Designing a nanobody against a ComEA family protein

The surface this nanobody covers is mostly loop: an extended, largely uncharged stretch leading into the target's proline-rich tail, and a neighbouring patch that includes acidic side chains. The target is a ComEA family DNA-binding protein from Aliamphritea.

Target sequence: MYIWKYLQTVLISFFLIASAFTSAGNHQLDINTASAVQFAEHLNGVGAKKATAIVAYREQLGGFTDLEQLKDVKGIGEGIFAKNRDRIMLSLPAAPASGPEMKPEAESEPAS

Starting nanobody: QVKLEESGGGLVQAGRSLRLSCAASEHWDDIFQMGWFRQAPGKERESVAVIYMESGSTSYADSVKGRFTISRDNAKKTLYLQMNSLKPEDTAVYYCAALDKYSRTKPSWGQGTQVTVSS

Here is the predicted structure of the unmutated complex.
């Protein structure tokens, strides 16, 4: 009888301690804004060649409008897509707003 | 699922204006982005204008900058595209799109509205 009281107290204390689930829920990569480096680092089974092919196909399409379009990239089939399905998302493709994060200084170097 | 209904298309002479509307009957507050896309005969569908719903930030295709304006009315749950100085090359089916902020896997699409610009 006395042990039952301690069991209830321990259970209540245990539940009060638990609850910060550290969710990695924002590991999702936006396939319309990601660089080839980000694809290669973030996607399982996607190295530099496949990542470059994703970016090239994205440019051909004028942006992705369905995550499943990744399967149209050479070397990305159902298996690689399924591995990464929860790691990717998209935004609506738009005309690119010029951003300063590109490497503009490479173009400002003098030709020689 | 966001349900979208476009209206406002039609036949118009070059240089004139049209305004497209896209009513979203449900889940307006769950939308991350909305946009207008168009598909001309024999061409791929292209992005025309996009708006981020929280910030109001916009982006436009270069071919429409200065002529087209995307806007929204939160009270009416409606997206607009004001199309000024229309050209024959603007002839297309115009589609409204909405991307839900929770799934972001593919947009909901309207059925499209035809815009025809005659010379």
């Amino acid at each position: 009888m006395y042990i039952w009281k301690y069991l209830q107290t321990v259970l209540i204390s245990f539940f009060l301690i638990a609850s910060a689930f550290t969710s990695a829920g924002n590991h999702q990569l936006d396939i319309n804004t990601a660089s080839a480096v980000q694809f290669a680092e973030h996607l399982n089974g996607v190295g530099a060649k496949k990542a470059t092919a994703i970016v090239a196909y994205r440019e051909q399409l004028g942006g992705f409008t369905d995550l499943e379009q990744l399967k149209d990239v050479k070397g990305i089939g159902e298996g690689i897509f399924a591995k990464n399905r929860d790691r990717i998302m998209l935004s609506l493709p738009a005309a690119p707003a010029s951003g300063p994060e590109m490497k503009p200084e490479a173009e400002s170097e003098p030709a020689s | 699922q966001v349900k979208l209904e476009e209206s406002g298309g039609g036949l118009v002479q070059a240089g004139r204006s049209l305004r497209l509307s896209c009513a979203a009957s449900e889940h307006w507050d769950d939308i991350f982005q909305m946009g207008w896309f168009r598909q001309a005969p024999g061409k791929e569908r292209e992005s025309v204008a996009v708006i981020y719903m929280e910030s109001g930030s916009t982006s436009y295709a270069d071919s429409v900058k200065g002529r087209f304006t995307i806007s929204r009315d939160n009270a009416k749950k409606t997206l607009y595209l004001q199309m000024n100085s229309l050209k024959p090359e603007d002839t297309a089916v115009y589609y409204c799109a909405a991307l839900d902020k929770y799934s972001r896997t593919k947009p909901s699409w309207g059925q499209g509205t035809q815009v025809t610009v005659s010379s």

Every structure and binding outcome here is computed rather than measured. Residues are numbered sequentially along each chain, not by an antibody scheme.

At the start, binder Q33, F37, V50, L99 and P107 gather around target L92, while CDR3 also reaches target D30, D66, L67 and M89 to S91. Each round mutates the best design so far and is judged against it.

1. G35E/S59A/T105N changes all three CDRs. Binder G35 grazes target L92, S59 grazes target A94 and A95, and T105 rests against target L67, sharing a backbone hydrogen bond with it. The predicted outcome, compared with the starting design, is a large loss, so the start stands. No reliable pose emerges. A charge beside the hydrophobic target L92 may be costly, but the mutations cannot be separated.

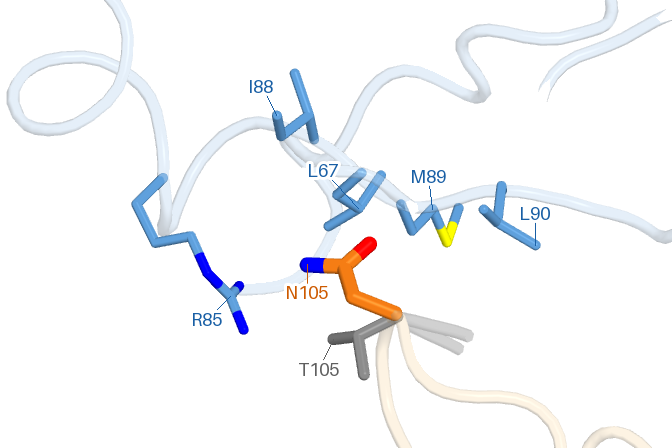
T105N is overlaid on the earlier pose near target L67, R85 and I88 to L90, with the old side chain gray, the new one orange and target residues blue. In every panel, a dashed line is a polar contact in that particular model; the discussion ignores those that don't recur across predictions.

2. W28F/V50P replaces binder W28, which has no lasting contact, and V50, which leans on target L92. The variant shows increased predicted affinity, and both mutations carry forward. P50 only brushes target P93 and A95, but binder S47 now packs against target P93, and binder A61 against target P96. The framework may fit the tail better.

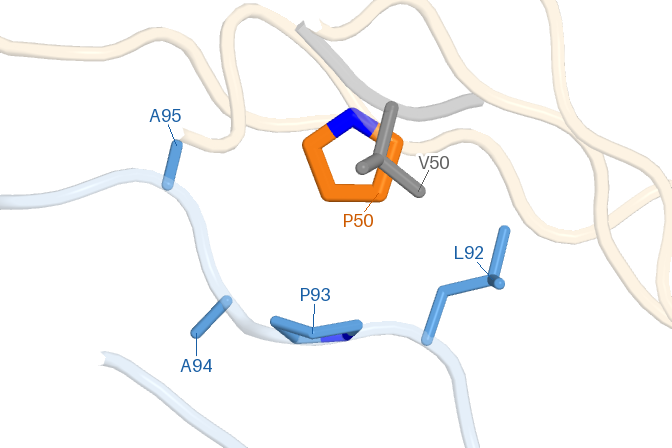
V50P is shown beside target L92 to A95.

3. Q33Y/G35L/R104M alters binder Q33, which contacts target L92 and hydrogen-bonds to its backbone, and G35, which grazes that leucine. Binder R104 forms a salt bridge with target D30, lies against M89 and hydrogen-bonds to the L90 backbone. The prediction is a large loss of affinity, and the set is dropped. The pose is uncertain, though methionine cannot form the salt bridge, and the larger CDR1 residues may crowd target L92.

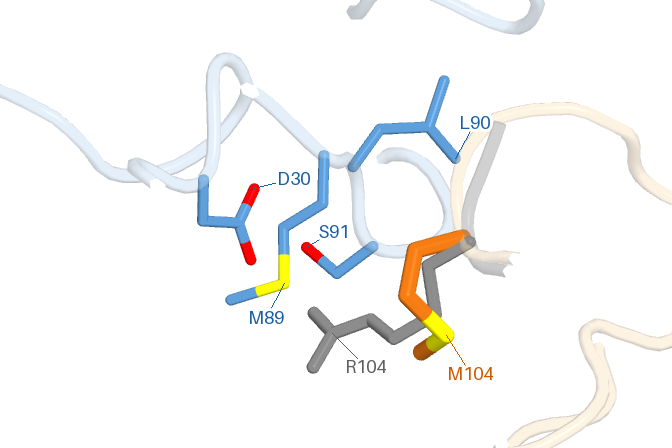
R104M is overlaid on the earlier pose near target D30 and M89 to S91.

4. P50Y replaces the proline that brushes target P93 and A95. With this mutation, modelled affinity falls sharply, so proline stays. The tyrosine meets target A94, but binder S47, A61 and L99 lose their packing against target P93, P96 and L92, respectively. The ring is probably too bulky for the tail to settle alongside.

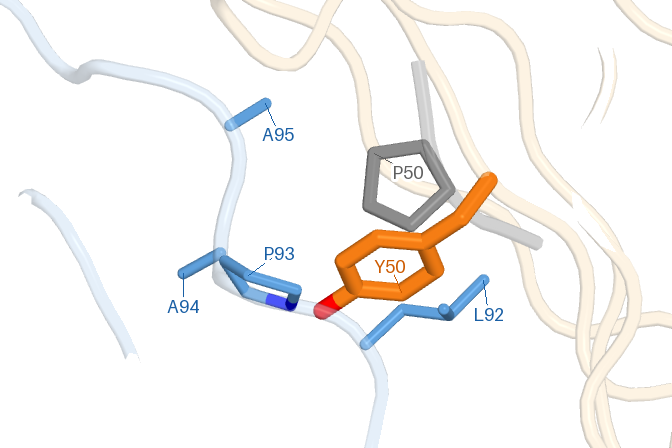
P50Y is shown beside target L92 to A95.

5. D29S/P50V changes binder D29, which has no stable partner, and the same lightly touching proline. The computed outcome is a large loss, and neither mutation is kept. Valine regains target L92, but binder S47 and A61 lose their tail packing, and binder D62 loses a backbone hydrogen bond with target P96. A looser hold on the tail may be responsible.

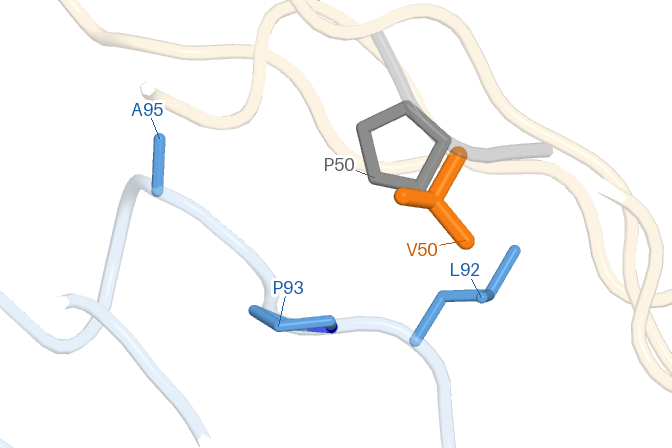
P50V is shown with target L92, P93 and A95.

6. F32I/Y52E/S59T changes peripheral residues: binder F32 and Y52 skim target S91, and S59 skims target A95. The variant has greatly decreased predicted affinity and is set aside. It has no dependable pose, and the faint original contacts do not explain so large an effect.

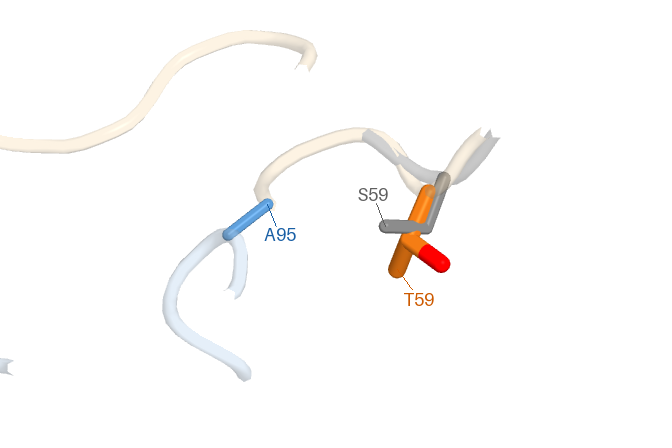
S59T is overlaid on the earlier pose beside target A95.

7. P50V/L99I changes the proline near target P93 and A95, along with binder L99, which lies across target L90, S91 and L92. A large loss of affinity is predicted, and the pair is dropped. The binder cannot be placed with confidence. Isoleucine branches closer to the backbone and may fit less well, but its share of the loss is unknown.

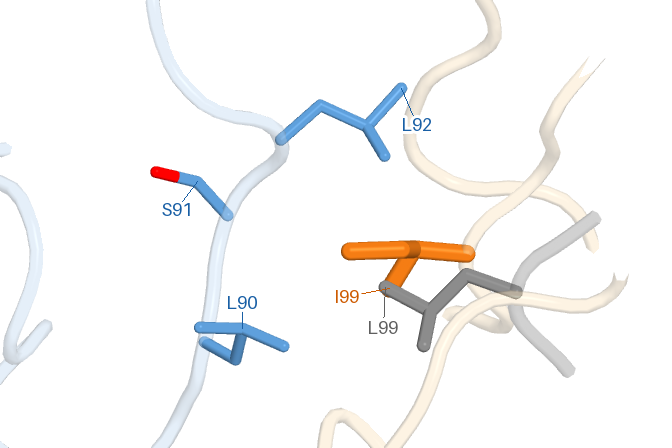
L99I is shown against target L90 to L92.

8. P50V now comes alone, removing the proline that brushes target P93 and A95. Expected affinity falls, and proline is retained. Valine reaches target L92 and binder Q33 regains target S91, but binder A61 and D62 lose contacts with target P96 and A97. This isolates a benefit of proline in this background, probably through the seating of the tail.

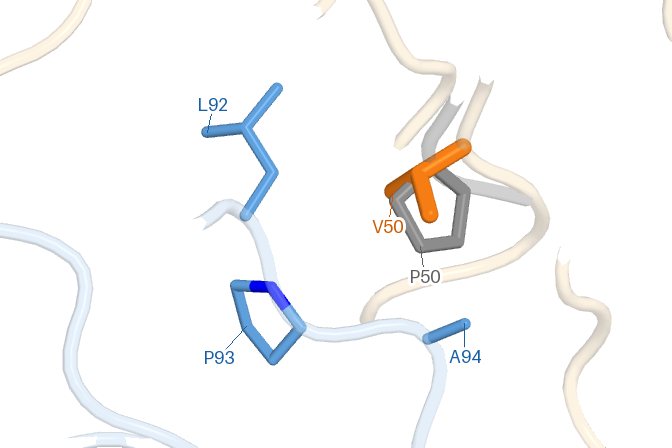
P50V is shown near target L92 to A94, with the old binder overlaid on the new pose.

9. P50V/D100P/P107V combines that reversal with changes to binder D100, which has no lasting contact, and P107, which touches target L92. The predicted outcome is a gain, and all three carry forward. V107 packs against target T65 and L92 and makes a backbone hydrogen bond with T65. V50 meets target L92, and P100 has no steady partner. Binder S47 moves its packing from target P93 to A95, while binder D62 loses its bond to target P96. Since P50V alone is unfavorable, the CDR3 pair apparently outweighs it. Valine offers the backbone NH that proline lacks, and P100 may stiffen the loop, but neither is tested alone.

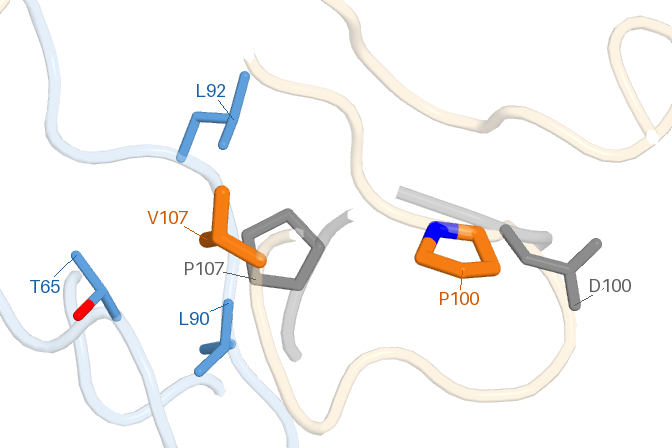
P107V and D100P are shown with target T65, L90 and L92.

10. Y52K replaces a CDR2 tyrosine that now has no stable contact. The variant roughly matches the best design so far in predicted affinity and is not adopted. Lysine reaches target E109, but a contact with a presumably mobile, solvated tail end may be worth little.

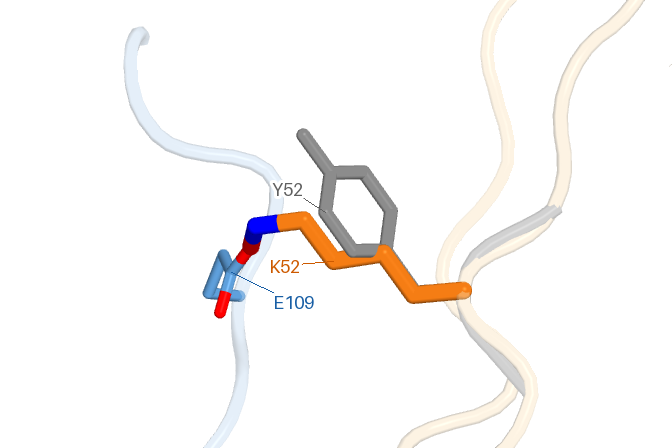
Y52K is shown near target E109, with the old binder overlaid on the new pose.

11. L99E replaces the leucine spanning target L90 to L92. The prediction is a large loss of affinity, so leucine stays. No trustworthy pose results. Burying a carboxylate beside two target leucines would probably strip away its water without supplying a partner.

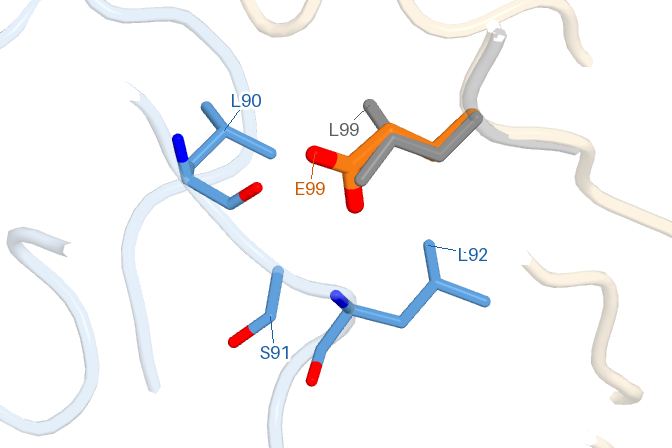
L99E is overlaid on the earlier pose against target L90 to L92.

12. R104H/K106T changes the binder residues that form salt bridges with target D30 and D66, respectively. With these mutations, computed affinity falls steeply, and both are discarded. The pose shifts and both bridges vanish. H104 retains packing against target M89 and backbone pairing with L90, while T106 hydrogen-bonds to target D66. These contacts seem a poor substitute for paired charges.

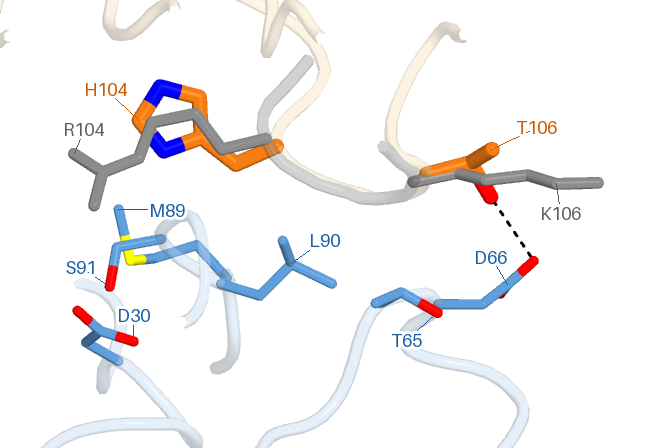
R104H and K106T are shown with target D30, T65, D66 and M89 to S91.

13. D29S alone changes a CDR1 aspartate with no persistent target contact. Against the best design so far, the predicted outcome is a gain, and serine is kept. It has no steady partner either, so contacts do not explain the result. The same mutation is part of a large loss in round 5, suggesting that background matters.

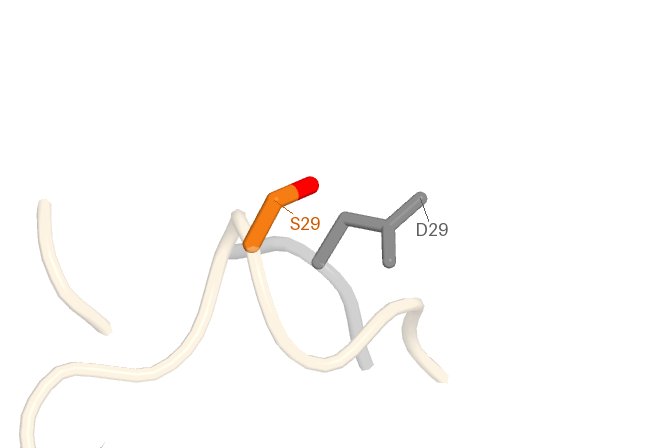
D29S is shown with the old binder overlaid on the new pose and no target residue close enough to draw.

14. L99I/T105S/V107A changes binder L99, lying on target L90 to L92, T105, on target L67 and R85, and V107, on target T65 and L92. The variant has much lower modelled affinity and is dropped. I99 keeps its contacts, and the backbone bonds to target L67 and T65 survive. However, S105 loses target R85, and A107 loses its packing. Target L92 gains binder A97 but loses V50, and binder Q33 and D62 also shed contacts. Backbone pairing seems to need side-chain packing around it.

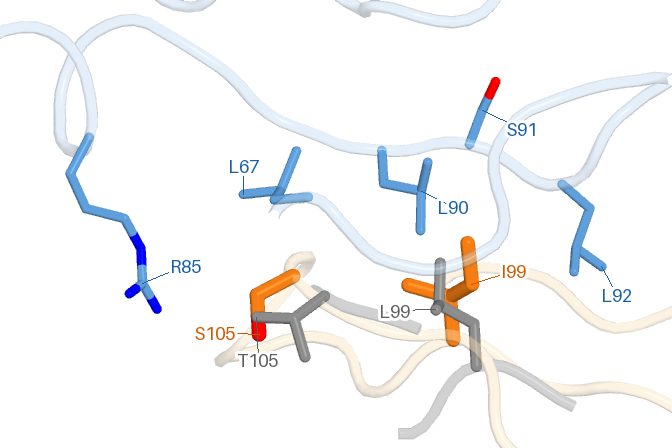
T105S and L99I are shown with target L67, R85 and L90 to L92.

15. S59F enlarges a CDR2 serine that just reaches target A95. Essentially no change in affinity is predicted, and serine remains. The ring rests on target A94, the pose shifts, and binder D62 loses its hydrogen bond to target S98. These effects may cancel.

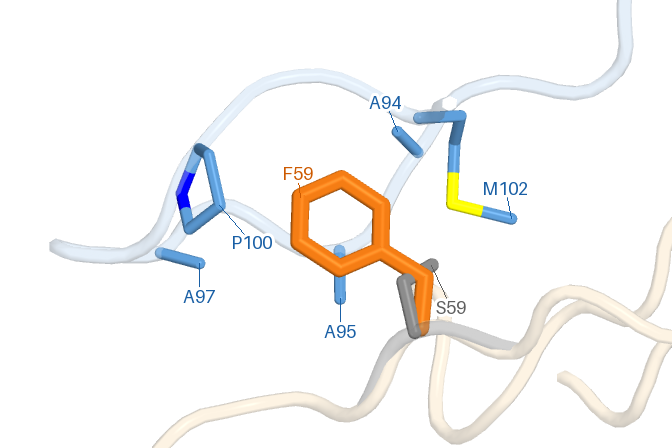
S59F is shown near target A94, A95 and A97, with the old binder overlaid on the new pose.

16. R104P/K106S/V107P replaces the binder's salt-bridge partners for target D30 and D66, and the valine paired with target T65. With this set, expected affinity drops steeply, and nothing carries forward. No convincing pose is found. Losing both charges is a plausible cause, as is putting prolines where the backbone pairs with target L90 and T65.

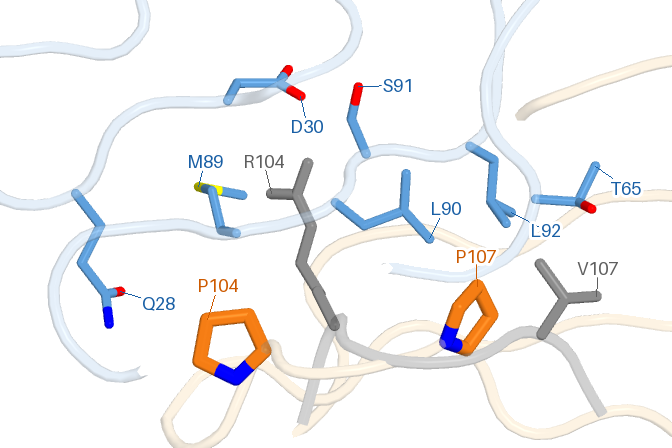
R104P and V107P are shown with target D30, T65 and M89 to L92.

17. S103D/K106S/V107P changes binder S103, which has no regular contact, K106, which bridges to target D66, and V107, which holds target T65 and L92. The computed outcome is a large loss, and the set is discarded. In a shifted pose, D103 and S106 have no steady partners. P107 touches target L90 and L92 but lacks the T65 bond, and binder S47 and D62 lose tail contacts. A more negative CDR3 may also suit the target's aspartates poorly.

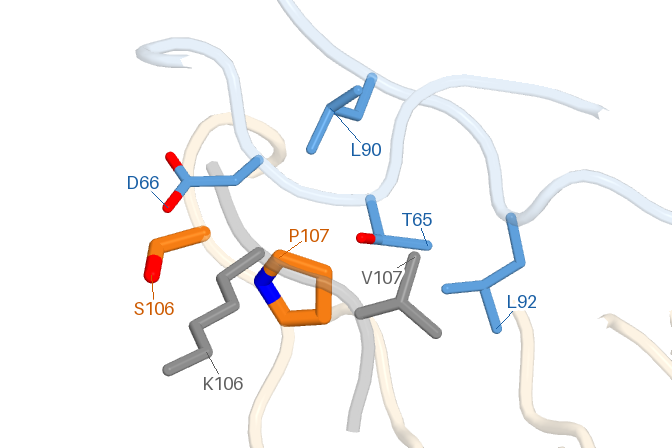
V107P and K106S are shown with target T65, D66, L90 and L92.

18. L99S/R104K replaces the leucine on target L90 to L92 and the arginine engaging target D30, M89 and L90. The variant has far lower predicted affinity and is not kept. In a different pose, S99 hydrogen-bonds to the target L90 backbone and touches L92, while K104 merely grazes target R85. Charge alone may not replace arginine, though losing leucine could also drive the rearrangement.

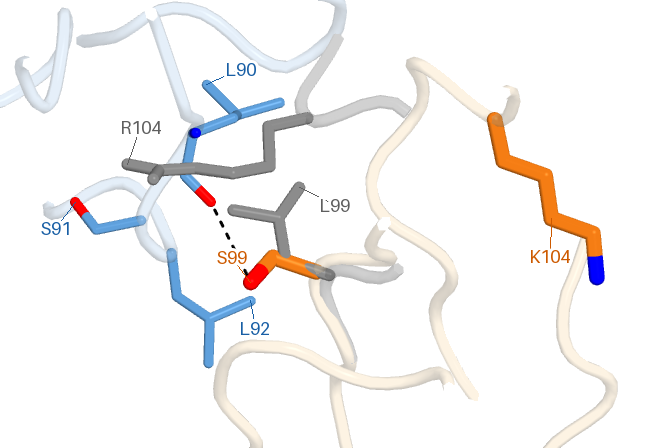
L99S and R104K are shown near target L90 to L92, with the old binder overlaid on the new pose.

19. G35Y/R104G changes the glycine grazing target L92 and the arginine bridging to target D30. The prediction is a large loss of affinity, and both mutations are dropped. No reliable pose emerges. Glycine cannot supply arginine's side-chain contacts, and tyrosine may crowd target L92.

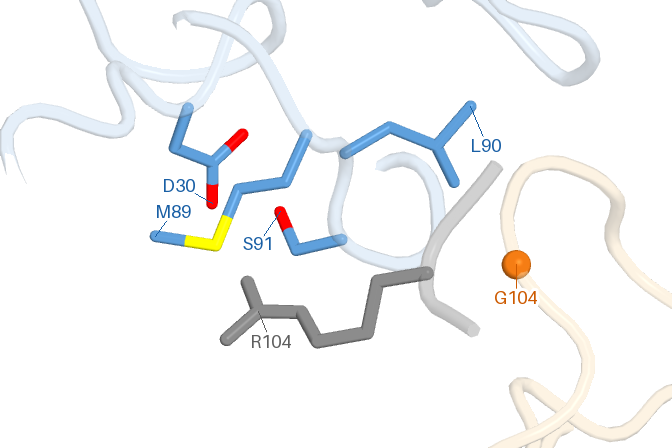
R104G is overlaid on the earlier pose near target D30 and M89 to S91.

The best design overall comes from round 13 and carries W28F/D29S/D100P/P107V, with position 50 back at valine. Its interface is modelled with confidence, and it is predicted to bind far better than the start.

Final nanobody: QVKLEESGGGLVQAGRSLRLSCAASEHFSDIFQMGWFRQAPGKERESVAVIYMESGSTSYADSVKGRFTISRDNAKKTLYLQMNSLKPEDTAVYYCAALPKYSRTKVSWGQGTQVTVSS

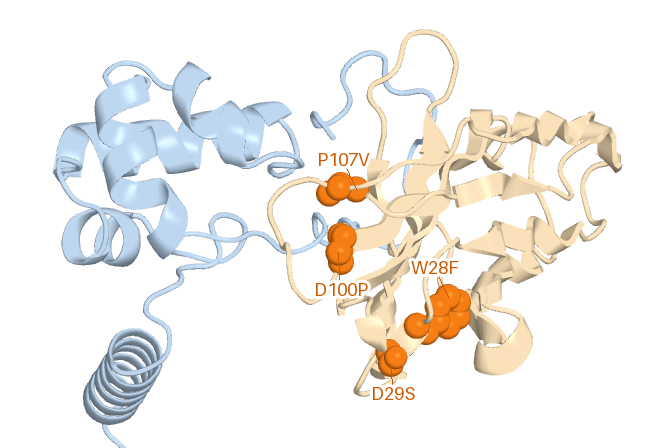
The final complex shows the target in pale blue and the binder in pale orange, with side chains that differ from the start as orange spheres.

The predictions favor a binder that surrounds target L92 with uncharged side chains, here Q33, V50, L99 and V107. They favor a CDR3 whose backbone pairs with target L90, L67 and T65 through R104, T105 and V107, with R104 and K106 matching the charges of target D30 and D66. In the framework, W109 supports target T65, while F37, S47 and D62 hold the tail. Binder F28, S29 and P100 accompany gains without steady contacts, and only S29 is tested alone.

The predictions most directly disfavor a negative charge at binder position 99 and a bulky ring at 50, where proline or valine can serve depending on the background. Combined mutations also argue, less decisively, against enlarging G35, replacing L99, R104 or K106, trimming T105 and V107, or returning proline to 107. Added contacts from binder positions 52 and 59 bring no predicted benefit.